The target was BH3835, a protein from Halalkalibacterium halodurans, with this sequence: MFIDVFVPYSFVLRIRQQHSTEMATVSLTLIERTFGKKNGRWTQTTTSLVSTGKAFSIDELDLPQSWQLELASNEGRFEIDQPIRRDWFDEYKYASPERLWELCKKLYPALSL

The starting design was a 93-residue minibinder: SLVFSEKEIEAMAKAPPSNYKEVFKAIYEALKAIIENDPELKDQAEVARDAVLDYLNDPKGLTEEEIEIILSNALTVLRMHLRNLKRRAKEAQ

The site lay mainly on the target's strands, where Tyr9, Phe35 and Trp42 offered aromatic surfaces and Lys37 and Arg41 offered positive charges. From the binder's third helix, Val47 and Ala51 rested on target Phe35, and Asp54 paired with target Lys37. From its fourth helix, Glu66 paired with target Arg41, and Asn73 hydrogen bonded to target Tyr9 and Gln44. Both chains had a Gln44.

Every structure and binding effect here was computed by a model that predicts and assesses interfaces, and none was measured. Each mutant was compared with the parent, the best design up to that point.

The first mutant swapped Val47 to Phe and Ala51 to Gly, and was predicted to be neutral. Phe47 kept the valine's contacts with target Val7 and Phe35 and spread to Val5, Phe6 and Gly36. Gly51 lost target Phe35 and only grazed Trp42, while binder Asn73 lost its hydrogen bond to target Tyr9. Gains and losses may have cancelled, and the parent stayed.

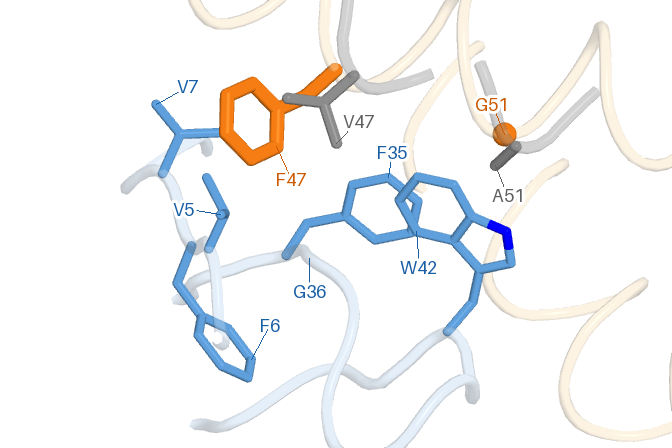
Val47 to Phe and Ala51 to Gly near target Val7, Phe35 and Trp42, with old side chains gray, new ones orange and target residues blue. Each close-up shows one of several predicted models, with close polar atoms joined by dashes; the text goes by what most predictions agree on, which may be fewer bonds.

Ala51 to His with Glu66 to Gln was predicted to be strongly deleterious. The model could not place this mutant reliably, so there were no new contacts to read. Histidine may have been too big for the alanine's spot against target Phe35 and Trp42, and glutamine lacked the charge that had paired with target Arg41.

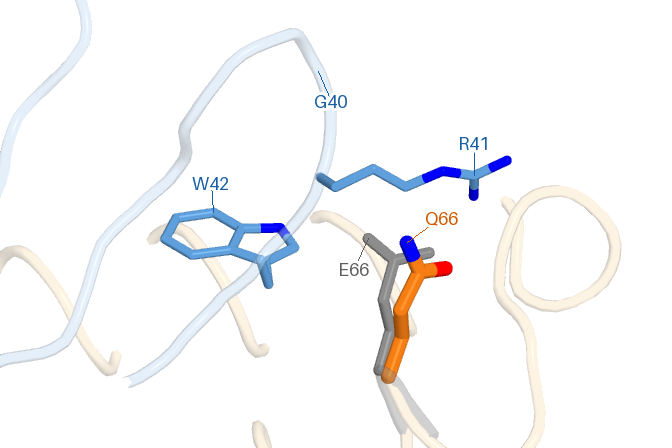
Glu66 to Gln, overlaid on the parent's pose beside target Arg41 and Trp42.

Swapping binder Gln44 to Leu and Ile69 to Phe was expected to leave affinity about the same. Leu44 still touched target Tyr9 and added Val7, while Phe69 added target Thr43 to the isoleucine's contacts with Phe35 and Gln44. Binder Asn73 again lost its bond to target Tyr9. The wider hydrophobic contact did not displace the parent.

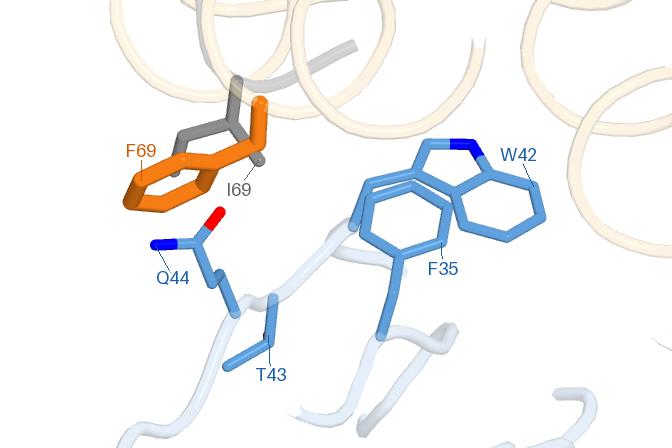
Ile69 to Phe, with target Phe35, Trp42, Thr43 and Gln44.

Ala51 to Phe plus Gly61 to Glu brought a large predicted loss, with no trustworthy docking. Gly61, in a binder loop, had only brushed target Arg41, though replacing a glycine can strain a turn. The likelier problem was a bulky ring where a methyl group had met target Phe35 and Trp42.

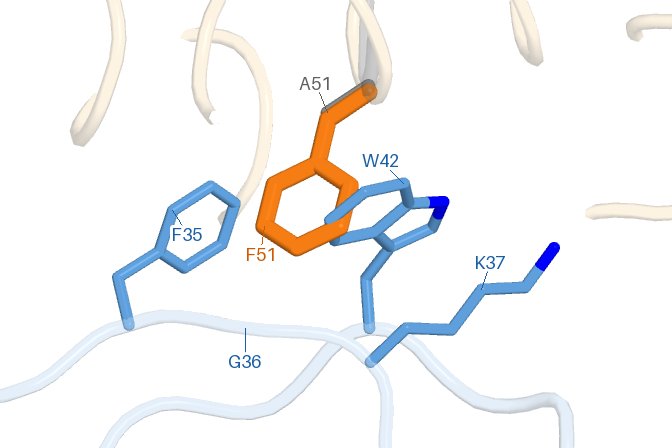
Ala51 to Phe, superimposed on the parent's pose near target Phe35, Lys37 and Trp42.

Val47 to Ile and Ala51 to Lys together were predicted to diminish binding sharply, and the binding mode became uncertain. Binder position 47 had already accepted phenylalanine, albeit alongside Gly51, so isoleucine seemed the milder change. Lysine would have pushed a long, charged chain against the target's aromatic rings, close to its positive Lys37.

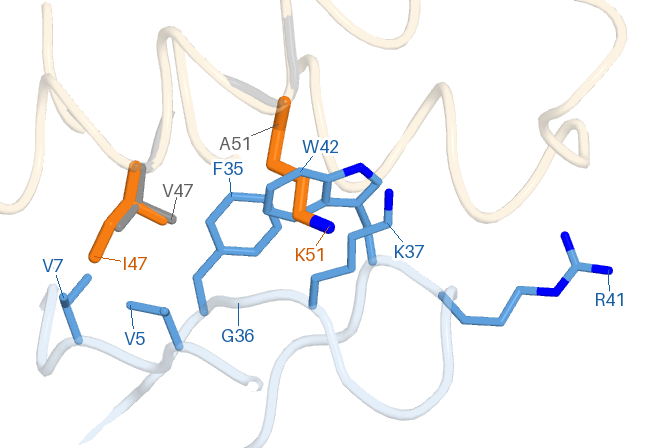
Val47 to Ile and Ala51 to Lys, laid over the parent's pose by target Val7, Phe35, Lys37 and Trp42.

The mutant with Asp50 to Ser and Asn73 to Leu was predicted to be harmless but no better. Ser50 kept little of the aspartate's contact with target Trp42. Leu73 still lay against target Tyr9 and Phe35 but could not hydrogen bond to Tyr9 or Gln44, suggesting that those bonds were dispensable. The parent was kept.

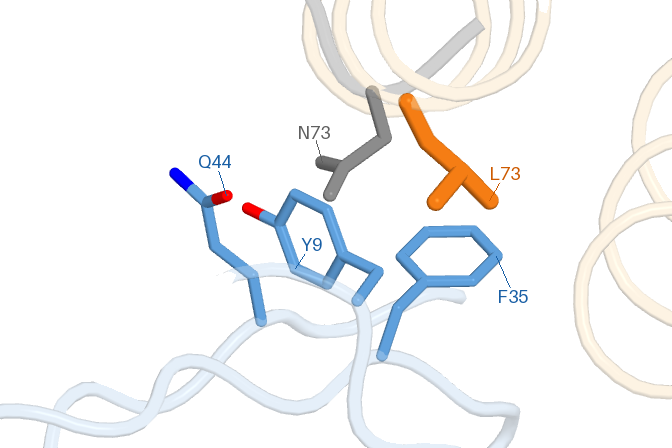
Asn73 to Leu among target Tyr9, Phe35 and Gln44.

Binder Gln44 to Lys with Ile70 to Leu was expected to reduce affinity greatly. In the parent, these residues had leaned on target Tyr9 and Trp42 respectively, but the mutant had no dependable pose. Either the new charge or the shifted branch point could have been responsible, and the contacts did not say which.

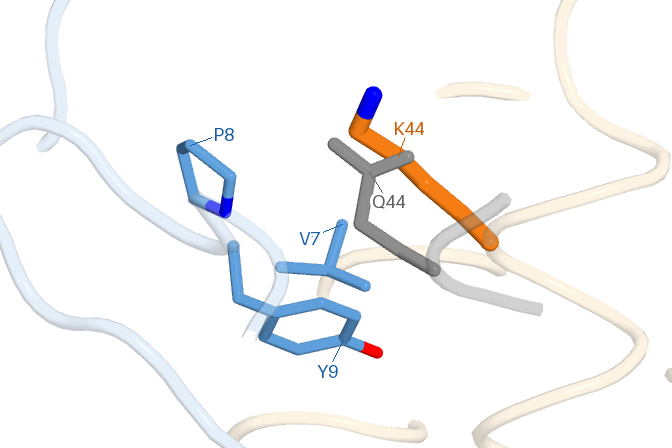
Binder Gln44 to Lys next to target Val7, Pro8 and Tyr9.

Ala51 to Phe, now with Thr63 to Asp, was predicted to be very harmful and again left the complex unresolved. Thr63 was a binder loop residue that had scarcely reached target Arg41. Since Phe51 had now fared badly with different partners, crowding against target Phe35 and Trp42 was the simplest explanation.

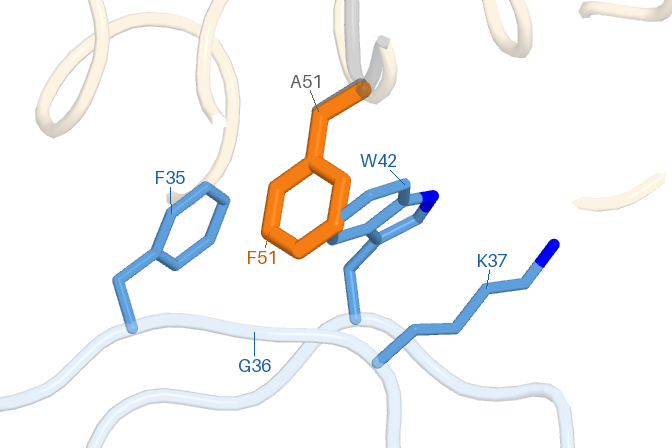
Ala51 to Phe, set onto the parent's pose with target Phe35, Gly36, Lys37 and Trp42.

A steep predicted loss followed Asp50 to Asn and Glu66 to Pro, and no convincing pose emerged. Asparagine was close in shape to the aspartate that had touched target Trp42. Proline, however, could make neither the glutamate's salt bridge to target Arg41 nor its side-chain hydrogen bond to the Trp42 backbone, and it may have disturbed the helix.

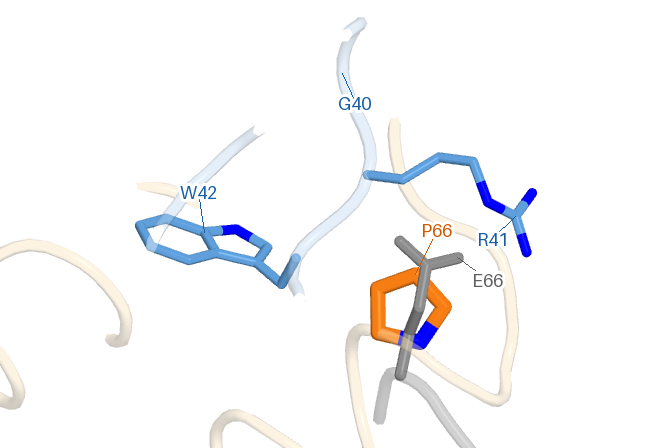
Glu66 to Pro beside target Gly40, Arg41 and Trp42.

Asp50 to Asn, paired instead with Asn73 to Gln, was predicted to be neutral, leaving the parent in place. Asn50 made only slight contact with target Trp42. Gln73 stayed against target Tyr9 and Phe35 and kept the hydrogen bond to Gln44, though not to Tyr9. With Asn50 tolerated here, proline was the probable cause of the previous loss.

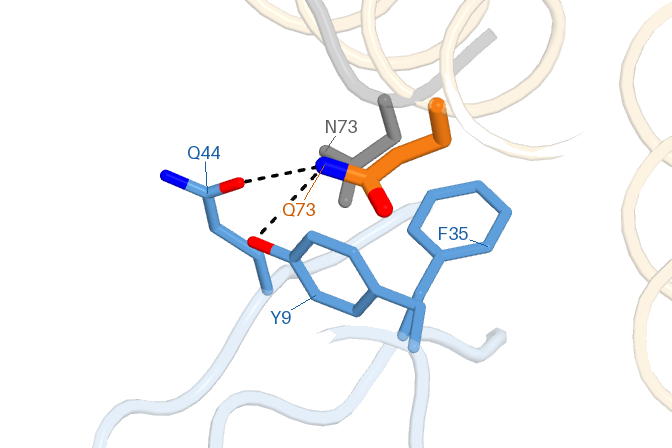
Asn73 to Gln, shown with target Tyr9, Phe35 and Gln44.

Asp50 to Trp with Asn73 to Thr was predicted to boost binding. Where aspartate had touched only target Trp42, the indole also reached Val5 and Lys37. Thr73 gave up the asparagine's hydrogen bonds but remained against target Tyr9 and Phe35. Nearby, binder Gln44, Val47 and Ile70 gained contacts with target Val7, Trp42 and Phe35 respectively. A broader, closer fit plausibly helped, though neither swap was tested alone. This mutant became the parent.

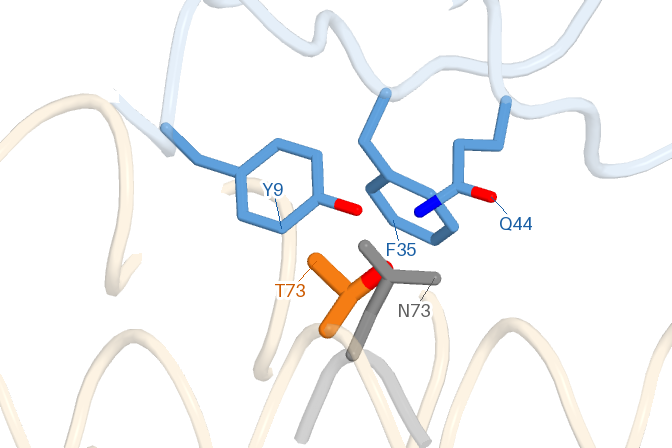
Asn73 to Thr facing target Tyr9, Phe35 and Gln44.

Thr73 to Tyr and Arg83 to Trp made no appreciable difference to predicted binding and were not kept. Tyr73 met the same target rings as threonine, Tyr9 and Phe35, while Trp83 lost the arginine's contact with target Pro83. Binder Val47 gained target Val5, but binder Gln44 and Met80 left target Tyr9, and binder Ile70 left target Phe35. The added bulk seemed merely to redistribute the packing.

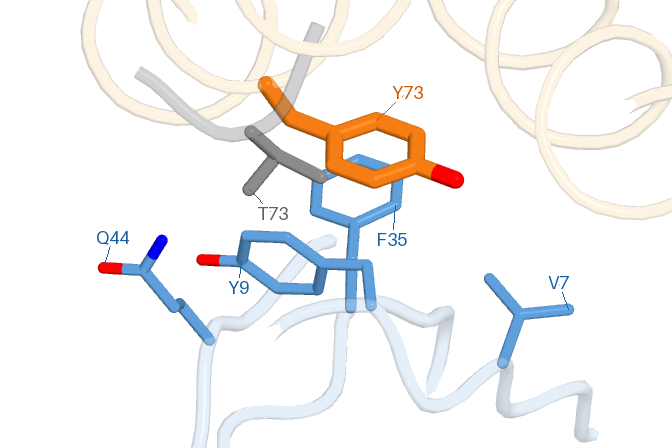
Thr73 to Tyr with target Val7, Tyr9, Phe35 and Gln44.

Ile69 to Gln plus Ser72 to Asp was expected to enhance affinity. Gln69 gave up the isoleucine's contact with target Phe35 but formed hydrogen bonds with target Gln44, involving the backbone of each residue. Asp72 bonded to that same glutamine, where serine had made no lasting contact, and binder Thr73 joined in. This polar network apparently outweighed the packing lost between binder Val47 and target Trp42, and between binder Trp50 and target Val5. Both swaps were carried forward.

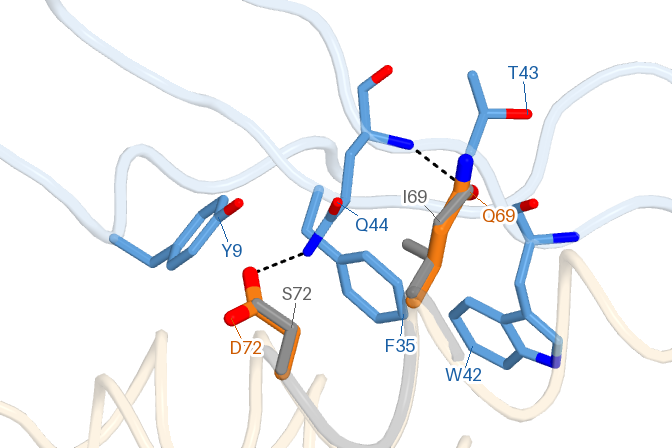
Ile69 to Gln and Ser72 to Asp near target Tyr9, Phe35, Thr43 and Gln44.

The mutant carrying Ala33 to Tyr and Asp43 to Lys was predicted to be neutral. Position 33, on the binder's second helix, stayed clear of the target either way. Lys43 lay against target Val7, which aspartate had only skimmed, and binder Trp50 regained target Val5. These additions were not enough to replace the parent.

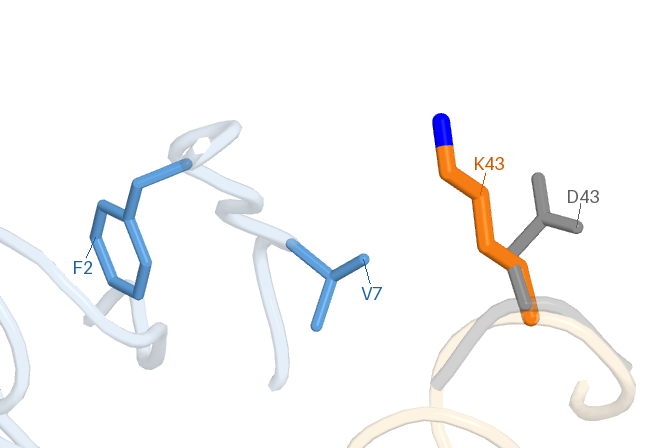
Asp43 to Lys near target Phe2 and Val7.

With Asp54 to Glu and Ile70 to Met, expected affinity held steady, so the parent remained. Glu54 preserved the salt bridge to target Lys37 and both the hydrogen bond and the packing with Trp42, suggesting that either acid could serve. Met70 kept target Trp42 but lost Phe35. Binder Met80 and Arg87 also parted from target Phe11 and Arg85 respectively.

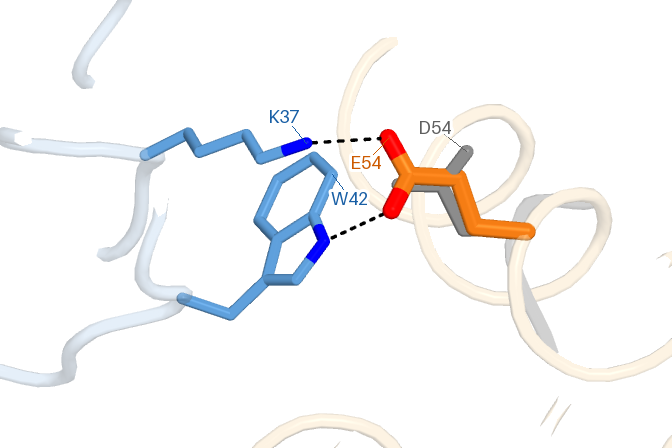
Asp54 to Glu beside target Lys37 and Trp42.

Asp72 to His with Arg83 to Phe was predicted to be highly deleterious. Yet His72 kept the hydrogen bond to target Gln44 and added bonding and packing with Tyr9, Phe83 moved from target Pro83 to Arg85, and binder Trp50 regained target Val5. The contacts did not explain the drop, though losing the negative charge at binder position 72 may have mattered.

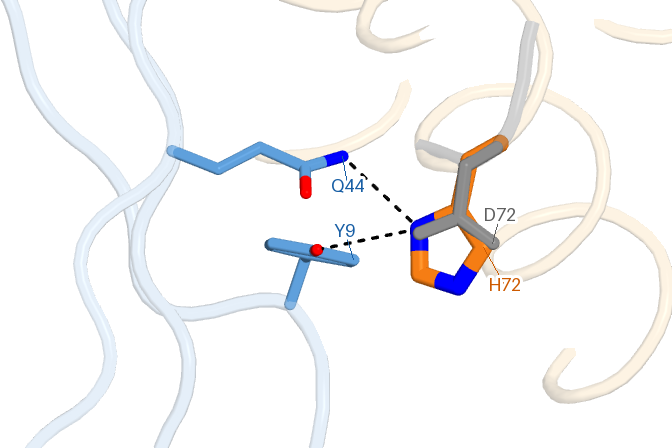
Asp72 to His with target Tyr9 and Gln44.

Ala30 to Ser and Met80 to Gln gave a predicted gain. Position 30, on the binder's second helix, had no stable target contact before or after, and Gln80 gave up the methionine's packing on target Tyr9 and Phe11. Binder Gln44 also lost a hydrogen bond to the backbone of target Pro8. One possible benefit was that binder Arg87 no longer sat against target Arg85, easing repulsion between like charges. The mutant took over as parent.

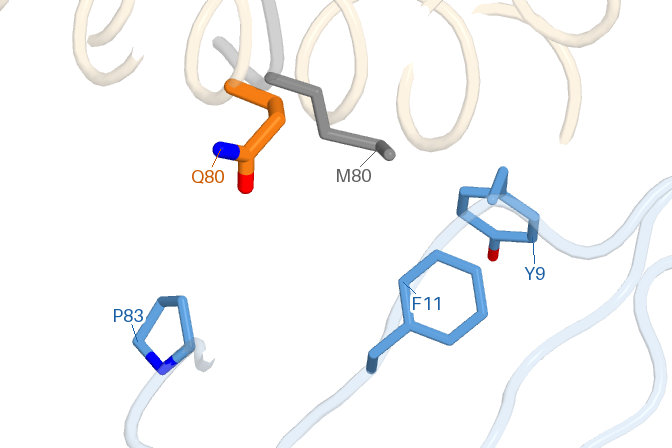
Met80 to Gln near target Tyr9, Phe11 and Pro83.

Asp54 to Leu with Glu66 to Asp was predicted to diminish binding severely, and the binder could not be docked with confidence. Leucine could not reproduce the salt bridge to target Lys37 or the hydrogen bond to Trp42. Aspartate kept the charge at binder position 66 but may have been too short to reach both target Arg41 and the Trp42 backbone.

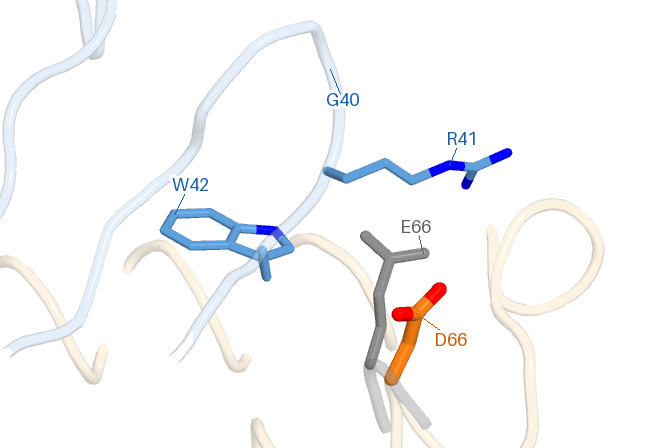
Glu66 to Asp, overlaid on the parent's pose with target Gly40, Arg41 and Trp42.

Glu66 to Gln with Arg83 to Leu was predicted to be harmful, though less drastically. Gln66 still touched target Arg41 and bonded to the Trp42 backbone, but lost the salt bridge and the packing on Trp42. Leu83 lost target Pro83, while binder Trp50 regained target Val5. An earlier mutant had shed the Pro83 contact without predicted harm, so the missing charge at binder position 66 was the likelier cause.

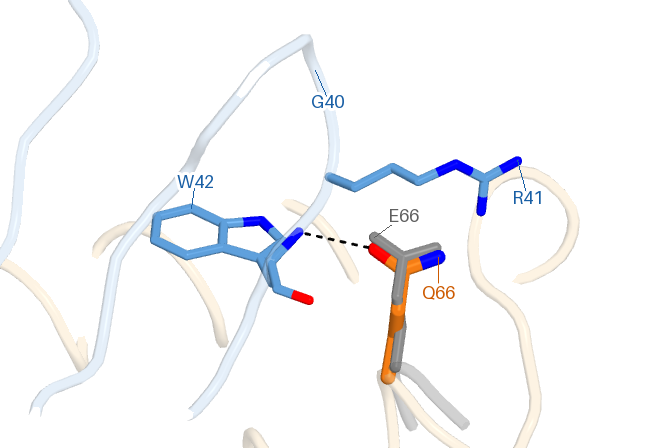
Glu66 to Gln alongside target Gly40, Arg41 and Trp42.

The best design overall was therefore the parent that had acquired Ser30 and Gln80: SLVFSEKEIEAMAKAPPSNYKEVFKAIYESLKAIIENDPELKDQAEVARWAVLDYLNDPKGLTEEEIEQILDTALTVLRQHLRNLKRRAKEAQ

It combined Ala30 to Ser, Asp50 to Trp, Ile69 to Gln, Ser72 to Asp, Asn73 to Thr and Met80 to Gln, and was predicted to bind far better than the start. In its confidently modelled interface, binder Asp72 also formed a salt bridge with target Arg33, and binder Trp50 rested on target Phe2 rather than its earlier partners.

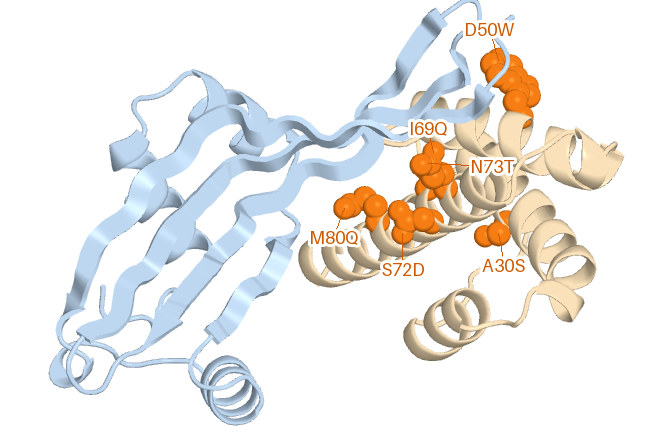
The whole final complex, with the target pale blue, the binder pale orange and side chains that differ from the start as orange spheres.

Against this target, the predictions favored a close fit over its aromatic residues: a small side chain at binder position 51 against target Phe35 and Trp42, with hydrophobic ones at binder positions 47 and 70. They also favored acids facing the target's positive charges, with Asp or Glu at binder position 54 for target Lys37, Glu66 for target Arg41 and Asp72 for target Arg33. Binder Gln69, Asp72 and Thr73 supplied hydrogen bonds to target Gln44, although position 73 accepted varied side chains that stayed against target Tyr9 and Phe35. Binder Trp50, Ser30 and Gln80 each came with a predicted gain, but only as part of a pair.

The predictions disfavored large residues at binder position 51, any of the tested replacements for Glu66, and mutants that removed the acid at 54 or 72. Lys44 combined with Leu70 on the binder was also best avoided, as perhaps was an arginine close to target Arg85. Simply touching more of the target was often not enough to improve predicted binding.